# Shaping a minibinder against a stress-response A/B barrel protein

The binder covers a mostly helical surface of the stress-response A/B barrel domain-containing protein from Peptostreptococcus. Nonpolar side chains lie among charged and polar ones on this surface, and the site extends to neighbouring strands and loops.

Target sequence: MQHIVMLKFDKKQDESTLGPIVSSIYDQLRDEYKVIDSYKYHTNCLDLDPNMDLVIFVNIPKGQELSKYIKHPRHVDFLNKMKEIGLASKAAIDIEI

The binder is a 92-residue miniprotein that meets the target through its third and fourth helices and its C-terminal loop.

Starting binder sequence: QHPIIASLGGYDAADQNFLETLGLKLVQKVEKIIEDNKGDAEKVADKMIKLFSNAAPDPEYDKHMDALADLIIALLEKAEKKLGVSLSKFLF

Co-folded model of the target and the binder:
Amino acid sequence: MQHIVMLKFDKKQDESTLGPIVSSIYDQLRDEYKVIDSYKYHTNCLDLDPNMDLVIFVNIPKGQELSKYIKHPRHVDFLNKMKEIGLASKAAIDIEI
Amino acid sequence: QHPIIASLGGYDAADQNFLETLGLKLVQKVEKIIEDNKGDAEKVADKMIKLFSNAAPDPEYDKHMDALADLIIALLEKAEKKLGVSLSKFLF
Repeated sequence: MQHIVMLKFDKKQDESTLGPIVSSIYDQLRDEYKVIDSYKYHTNCLDLDPNMDLVIFVNIPKGQELSKYIKHPRHVDFLNKMKEIGLASKAAIDIEI
Repeated sequence: QHPIIASLGGYDAADQNFLETLGLKLVQKVEKIIEDNKGDAEKVADKMIKLFSNAAPDPEYDKHMDALADLIIALLEKAEKKLGVSLSKFLF
């Protein structure tokens, strides 16, 4: 299963702010805690008002409950960090792959 | 033994001691958050997220991350039961 989340902030955030936060936490979730198989992220490259600022694709291990990732302390830390920098809206989808 | 901690099992002595010392302090703080903010699920979620995020950098918590993760899952479930609503919309 793949969990896909898009985030938008009150003021546009770019790669220099978002990249270090995402990579430091998601590298740990993948390599240290092994609650995800892999991830990738992209920041928005165009300055268009309707666009989201960040997308994260998260591959969940087969047979693993999504809650092991969603409720993991490092993912909770990620949520708090996003709120601290002005998270305004979010959207998510879960897909079979 | 606190019922939430009793519901968790299968830990070595070091993880069990962590749960019964630092873990119990988290349980007590969550119980206070729920009591002080009942009827406001968003406020409970926000305070719990902040509480757990502040614990994450503590090296003693990092040593016991698997036990801490299980405890946090159980504490979020307790909050949902007490509030009568899902907190899933605050977790993404």

Binder helix 3 lies along target Val76, Asp77, Asn80 and Lys83, while helix 4 covers target Tyr33, Lys71, His72 and Pro73. The terminal loop reaches the target's strands. All structures and outcomes here are computed predictions, so experiments might tell a different story.

Each variant makes one change to the baseline, the best design so far, and is compared with it. The starting design is the first baseline.

## 1. Variant S53L

Ser53, in binder helix 3, forms hydrogen bonds with target Asp77 and Asn80 and rests against the latter. With leucine in its place, computed binding goes down, and the baseline keeps serine.

The variant cannot be placed reliably on the target, so its contacts are unknown. Leucine has no hydroxyl to make those hydrogen bonds, and it is probably too bulky for this close polar contact.

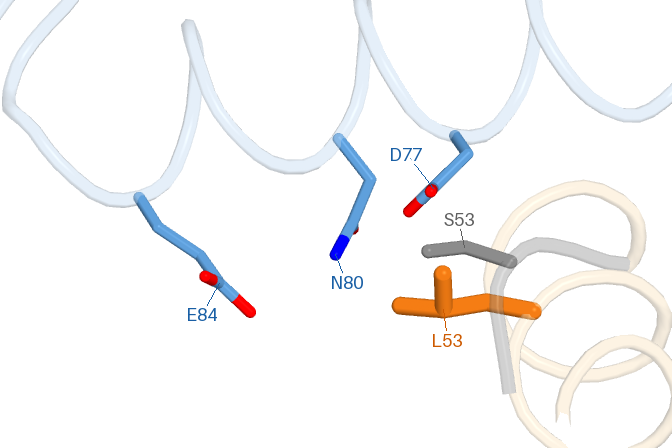
The S53L change near target Asp77, Asn80 and Glu84, with the old side chain in gray, the new one in orange and target residues in blue. These views use one predicted model apiece and draw its polar contacts as dashes; only those that persist from model to model count as bonds in the text.

## 2. Variant M65V

Met65, in binder helix 4, lies against target Tyr33, His72 and Pro73. The valine variant ranks lower than the baseline and is set aside.

No dependable model of the complex emerges. A likely explanation is reach: the long, flexible methionine can settle among these rings, whereas a short, branched valine would stop short of them.

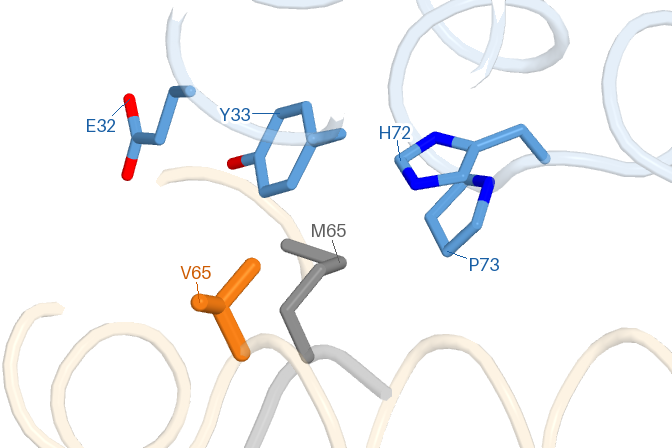
The M65V change beside target Glu32, Tyr33, His72 and Pro73.

## 3. Variant I73E

Ile73, in binder helix 4, touches target Lys71. Changing it to glutamate is expected to enhance affinity, and I73E joins the baseline.

Glu73 keeps the contact with target Lys71 and adds a hydrogen bond to target Ser67, although binder Leu91 loses its own contact with that lysine. Glutamate plausibly suits this polar spot because its methylene groups can lie along the lysine while its carboxylate accepts a hydrogen bond.

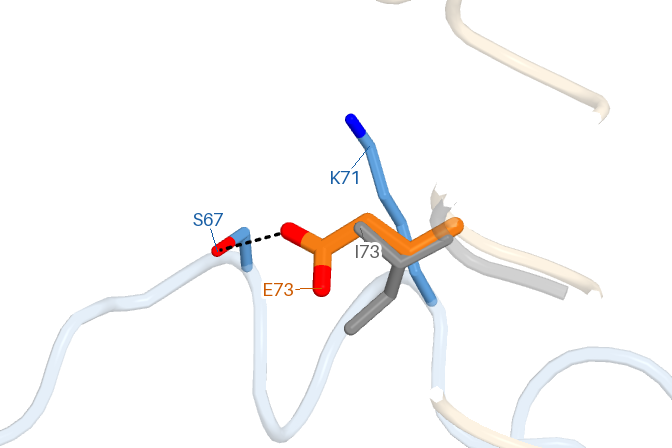
The I73E change with target Ser67 and Lys71.

## 4. Variant S53K

This change puts lysine in place of binder Ser53, the hydrogen-bonding partner of target Asp77 and Asn80. The variant scores far below the baseline, so serine stays.

Its bound arrangement is too uncertain to interpret. Lysine might seem a natural partner for an aspartate, but opposite charges help only when the geometry lets them meet. Together with S53L, this result suggests that the position has room only for a small side chain.

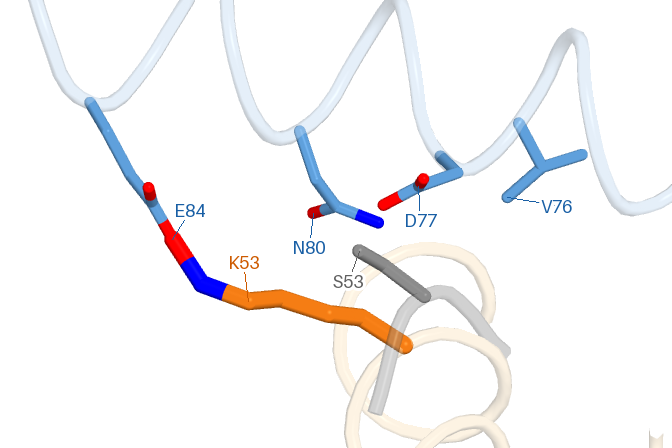
The S53K change among target Val76, Asp77, Asn80 and Glu84.

## 5. Variant I49R

Ile49, in binder helix 3, sits against target Val76, Leu79 and Asn80 in the current baseline. Computed binding goes down sharply when it becomes arginine, and the change is dropped.

The prediction offers no trustworthy placement for this variant. Arginine presumably fits badly because it brings a long, charged side chain to a largely nonpolar patch that accommodates the compact isoleucine.

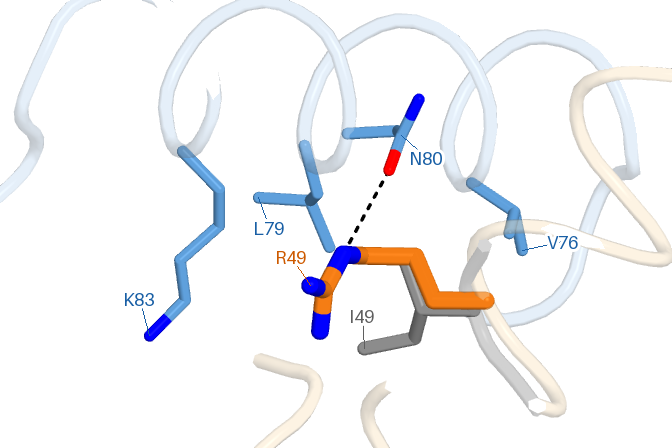
The I49R change with target Val76, Leu79, Asn80 and Lys83.

## 6. Variant I72V

Ile72, in binder helix 4, contacts the ring of target Pro73, and valine shortens it by one carbon. This variant ranks far higher and becomes the baseline, which now carries I73E and I72V.

Val72 still touches the proline. New contacts appear on helix 3, where binder Ser53 rests against target Asp77 and binder Ala56 meets target Pro73. The smaller side chain may let both helices seat more closely, which would explain how trimming one residue adds contacts elsewhere.

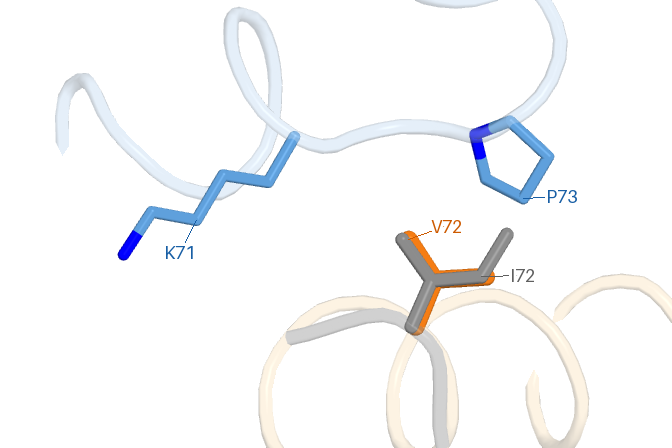
The I72V change next to target Lys71 and Pro73.

## 7. Variant F92Y

Phe92 ends the binder's terminal loop, where it touches target Leu7, Leu79, Leu87 and Lys90 and makes a backbone hydrogen bond with target His3. Tyrosine adds a hydroxyl to its ring. The change is expected to reduce affinity and is not kept.

Tyr92 occupies a different position, against target Leu66 and Ile70, with a backbone hydrogen bond to target Lys90. The original nonpolar pocket probably accepts the hydroxyl poorly, and the new contacts appear not to repay the move.

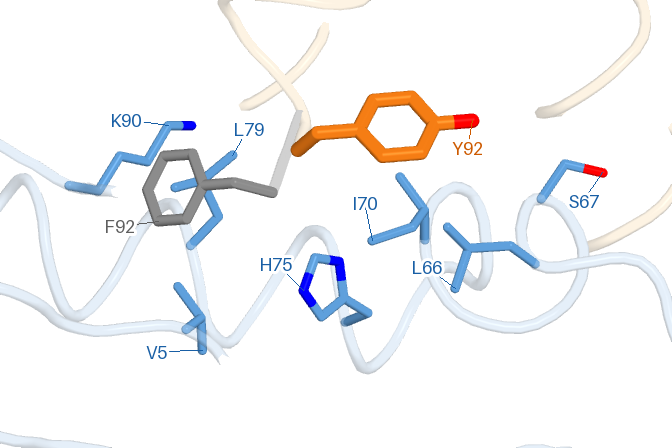
The F92Y change amid target Val5, Leu66, Ile70, Leu79 and Lys90.

## 8. Variant V72D

Binder Val72, which rests on target Pro73, is changed to aspartate. The result scores far below the baseline, and valine remains.

The complex cannot be modelled with confidence. Aspartate is close to valine in size, so the likely problem is charge. A carboxylate pressed against a proline ring would give up water without gaining a hydrogen-bond donor.

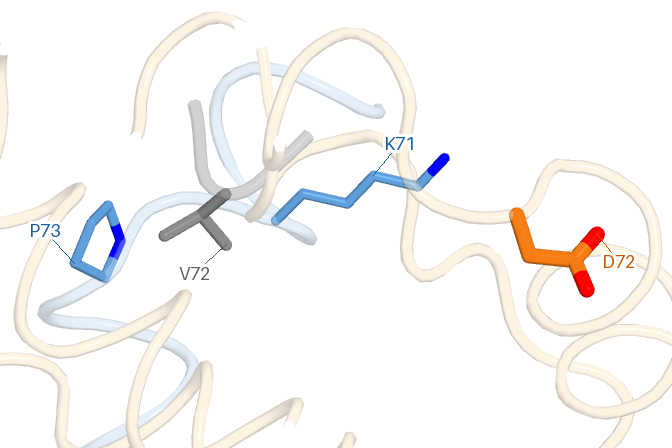
The V72D change near target Lys71 and Pro73, with the variant laid onto the earlier design's pose.

## 9. Variant L76Q

Leu76, in binder helix 4, lies against target Lys71. With glutamine here, computed binding goes down steeply, and the baseline retains leucine.

Gln76 still touches the lysine. Elsewhere, binder Ile49 gains a contact with target Leu79, binder Leu91 meets target Ile70, and binder Glu73 comes near the like-charged target Glu65. That repulsion may contribute, as may poorer nonpolar cover for the lysine's hydrocarbon stem, but the contacts do not fully explain so large a loss.

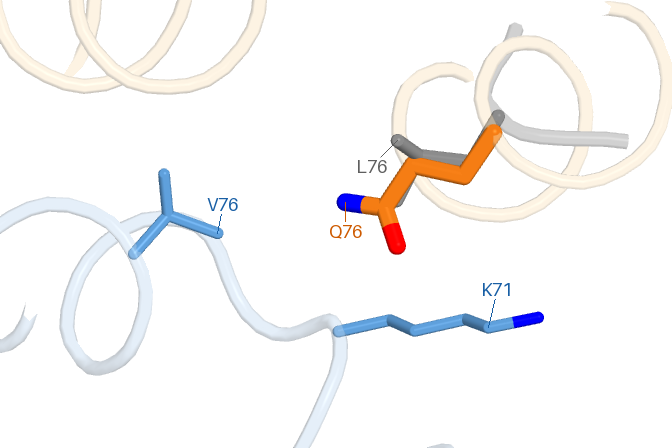
The L76Q change in the binder, with target Lys71 and Val76.

## 10. Variant D46E

Asp46, in binder helix 3, forms a salt bridge with target Lys83. Glutamate carries the same charge on a longer side chain. The variant ranks about level with the baseline, which keeps aspartate.

Glu46 only grazes the lysine. Since the salt bridge disappears at no clear cost, it probably contributes little, as is common for ion pairs that compete with water.

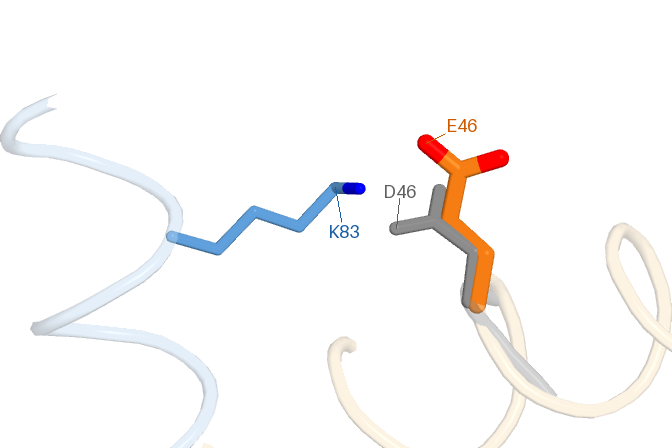
The D46E change beside target Lys83.

## 11. Variant L76D

Aspartate now replaces binder Leu76, the nonpolar neighbour of target Lys71. This change is expected to reduce affinity greatly and is discarded.

Asp76 touches the lysine and forms a salt bridge with it, but other contacts shift. Binder Val72 leaves target Pro73, and binder Phe92 trades target Leu7 for Ile70. The backbone hydrogen bond to target Lys90 passes from binder Lys89 to Phe92, while binder Ile49 gains target Leu79. As with glutamine, a polar group seems a poor substitute for leucine's hydrocarbon surface, even when it makes an ion pair.

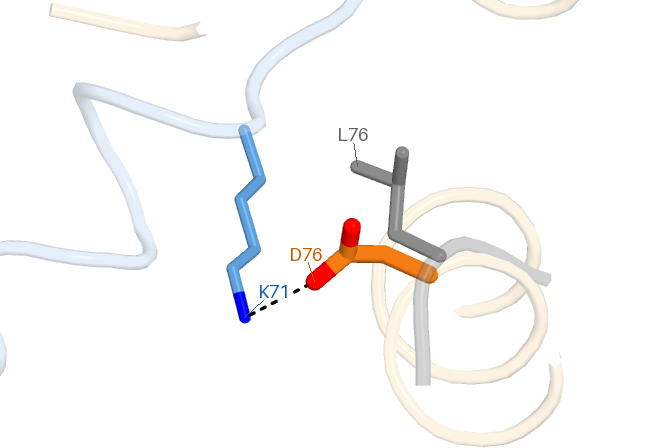
The L76D change beside target Lys71.

## 12. Variant I49L

Binder Ile49, which touches target Val76 and Asn80 in this baseline, becomes its isomer leucine. The variant ranks far lower, so isoleucine stays.

Leu49 still meets target Val76, and its contact with target Asn80 is now a backbone hydrogen bond. Binder Ser53 loses its hydrogen bond to that asparagine, while binder Leu91 regains target Lys71. Moving the side chain's branch point may disturb the seating of helix 3. Considered alongside I49R, this suggests that the position needs a particular shape as well as nonpolar character.

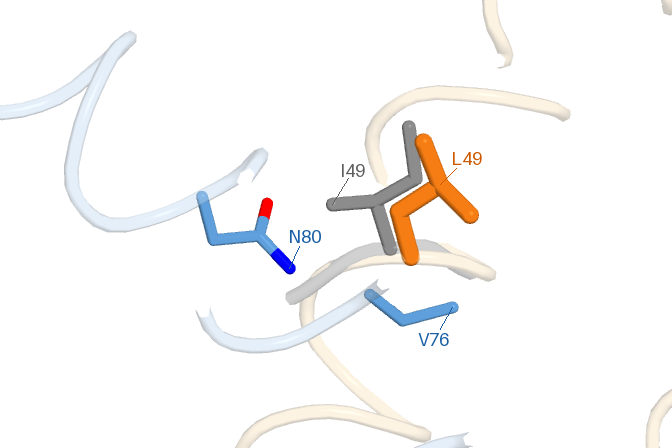
The I49L change with target Val76 and Asn80.

## 13. Variant L68F

Leu68, in binder helix 4, is another neighbour of target Pro73. Computed binding is essentially unchanged with phenylalanine, and the baseline keeps leucine.

Phe68 touches the same proline. The position apparently has room for a larger nonpolar group, but the ring finds no additional partner.

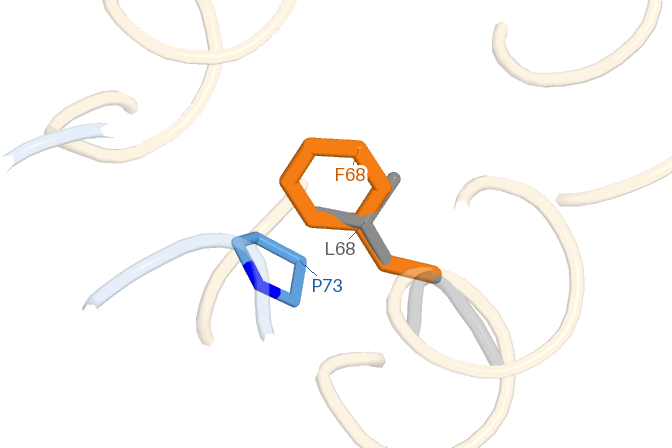
The L68F change next to target Pro73.

## 14. Variant D46N

Asparagine removes the charge from binder Asp46, the salt-bridge partner of target Lys83. The variant scores about the same as the baseline and is not carried forward.

Asn46 makes a hydrogen bond with the lysine instead. This agrees with D46E in suggesting that the ion pair is dispensable.

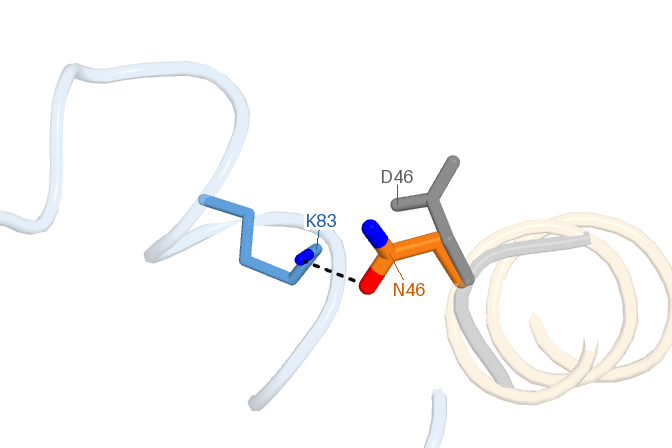
The D46N change with target Lys83.

## 15. Variant P57N

Pro57, in binder helix 3, makes only glancing contact with target Arg74 and Asp77. Computed binding goes up with asparagine, so P57N joins I72V and I73E in the baseline.

Asn57 forms hydrogen bonds with both target residues. Target Arg74 also gains a backbone hydrogen bond with binder Ala56 and a salt bridge with binder Asp62, and binder Ile49 picks up target Leu79. An amide can both accept and donate hydrogen bonds, which probably suits a site between an arginine and an aspartate. Removing the proline may also let the nearby backbone adjust.

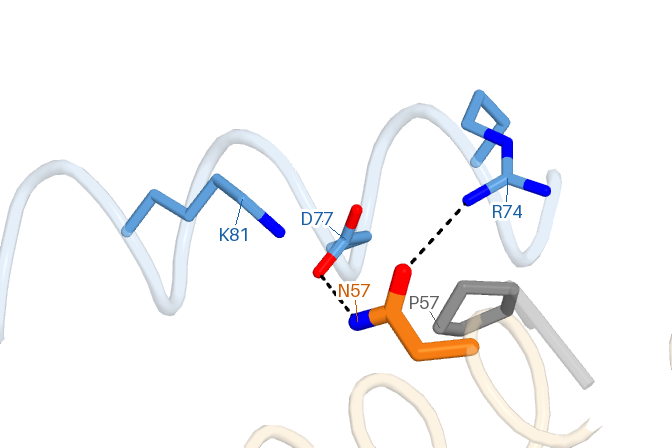
The P57N change near target Arg74, Asp77 and Lys81.

## 16. Variant L76V

Binder Leu76, in contact with target Lys71, is shortened to valine. The variant ranks roughly even with the baseline, and leucine is retained.

The valine preserves the lysine contact. Given the large predicted losses with glutamine and aspartate, nonpolar character seems to matter more here than exact size.

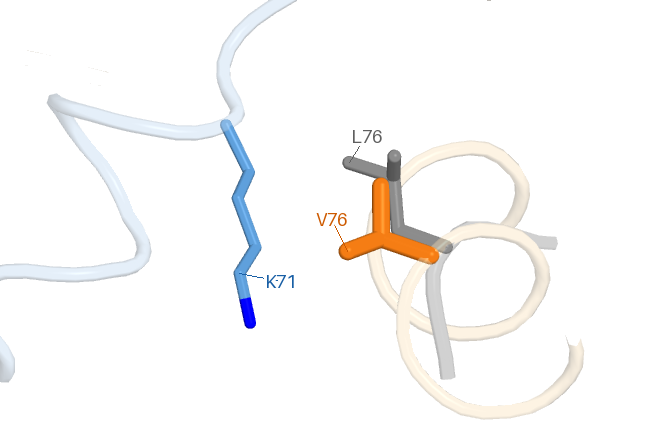
The L76V change next to target Lys71.

## What the target wants from a binder

The best design overall carries P57N, I72V and I73E. It ranks far higher than the starting design, and its interface is predicted with confidence.

Final binder sequence: QHPIIASLGGYDAADQNFLETLGLKLVQKVEKIIEDNKGDAEKVADKMIKLFSNAANDPEYDKHMDALADLVEALLEKAEKKLGVSLSKFLF

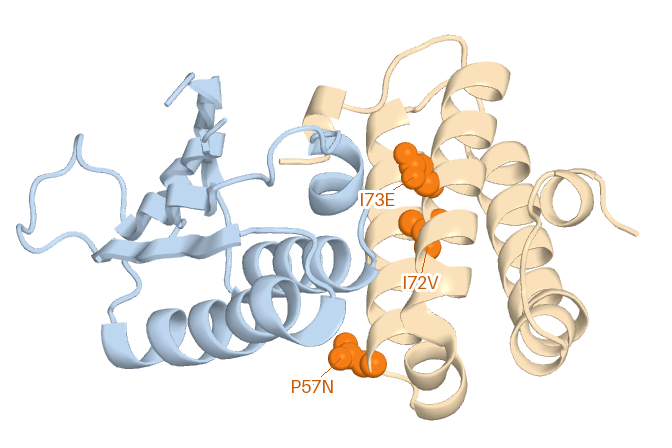
The whole final complex, with the target in pale blue, the binder in pale orange and the side chains that differ from the start as orange spheres.

The predictions favor a closely fitted nonpolar surface around target Pro73, supplied by binder Ala56, Met65, Leu68, Ala69 and Val72. Binder position 65 does better with methionine than with valine, position 72 prefers valine to isoleucine, and position 68 accepts leucine or phenylalanine. Nearby, binder Ile49 and Phe52 cover target Val76, and isoleucine is strongly preferred at 49 over both alternatives tried. Target Lys71 is best met by leucine or valine at binder position 76, and the pocket lined by target Leu7, Leu79 and Leu87 favors phenylalanine over tyrosine at binder position 92.

Around these nonpolar contacts, the models favor polar groups matched to their partners. Binder Ser53 offers a small hydroxyl-bearing side chain to target Asp77 and Asn80, and binder Asn57 links target Arg74 and Asp77. Binder Glu73 forms a hydrogen bond with target Ser67 and, in the final model, a salt bridge with target Lys68. Binder position 46 is permissive, accepting aspartate, glutamate or asparagine opposite target Lys83.

On the binder, the predictions argue against bulky side chains at 53, charged ones at 49 or 72, and polar ones at 76. An opposite charge nearby on the target is not reason enough to give up a side chain that already fits.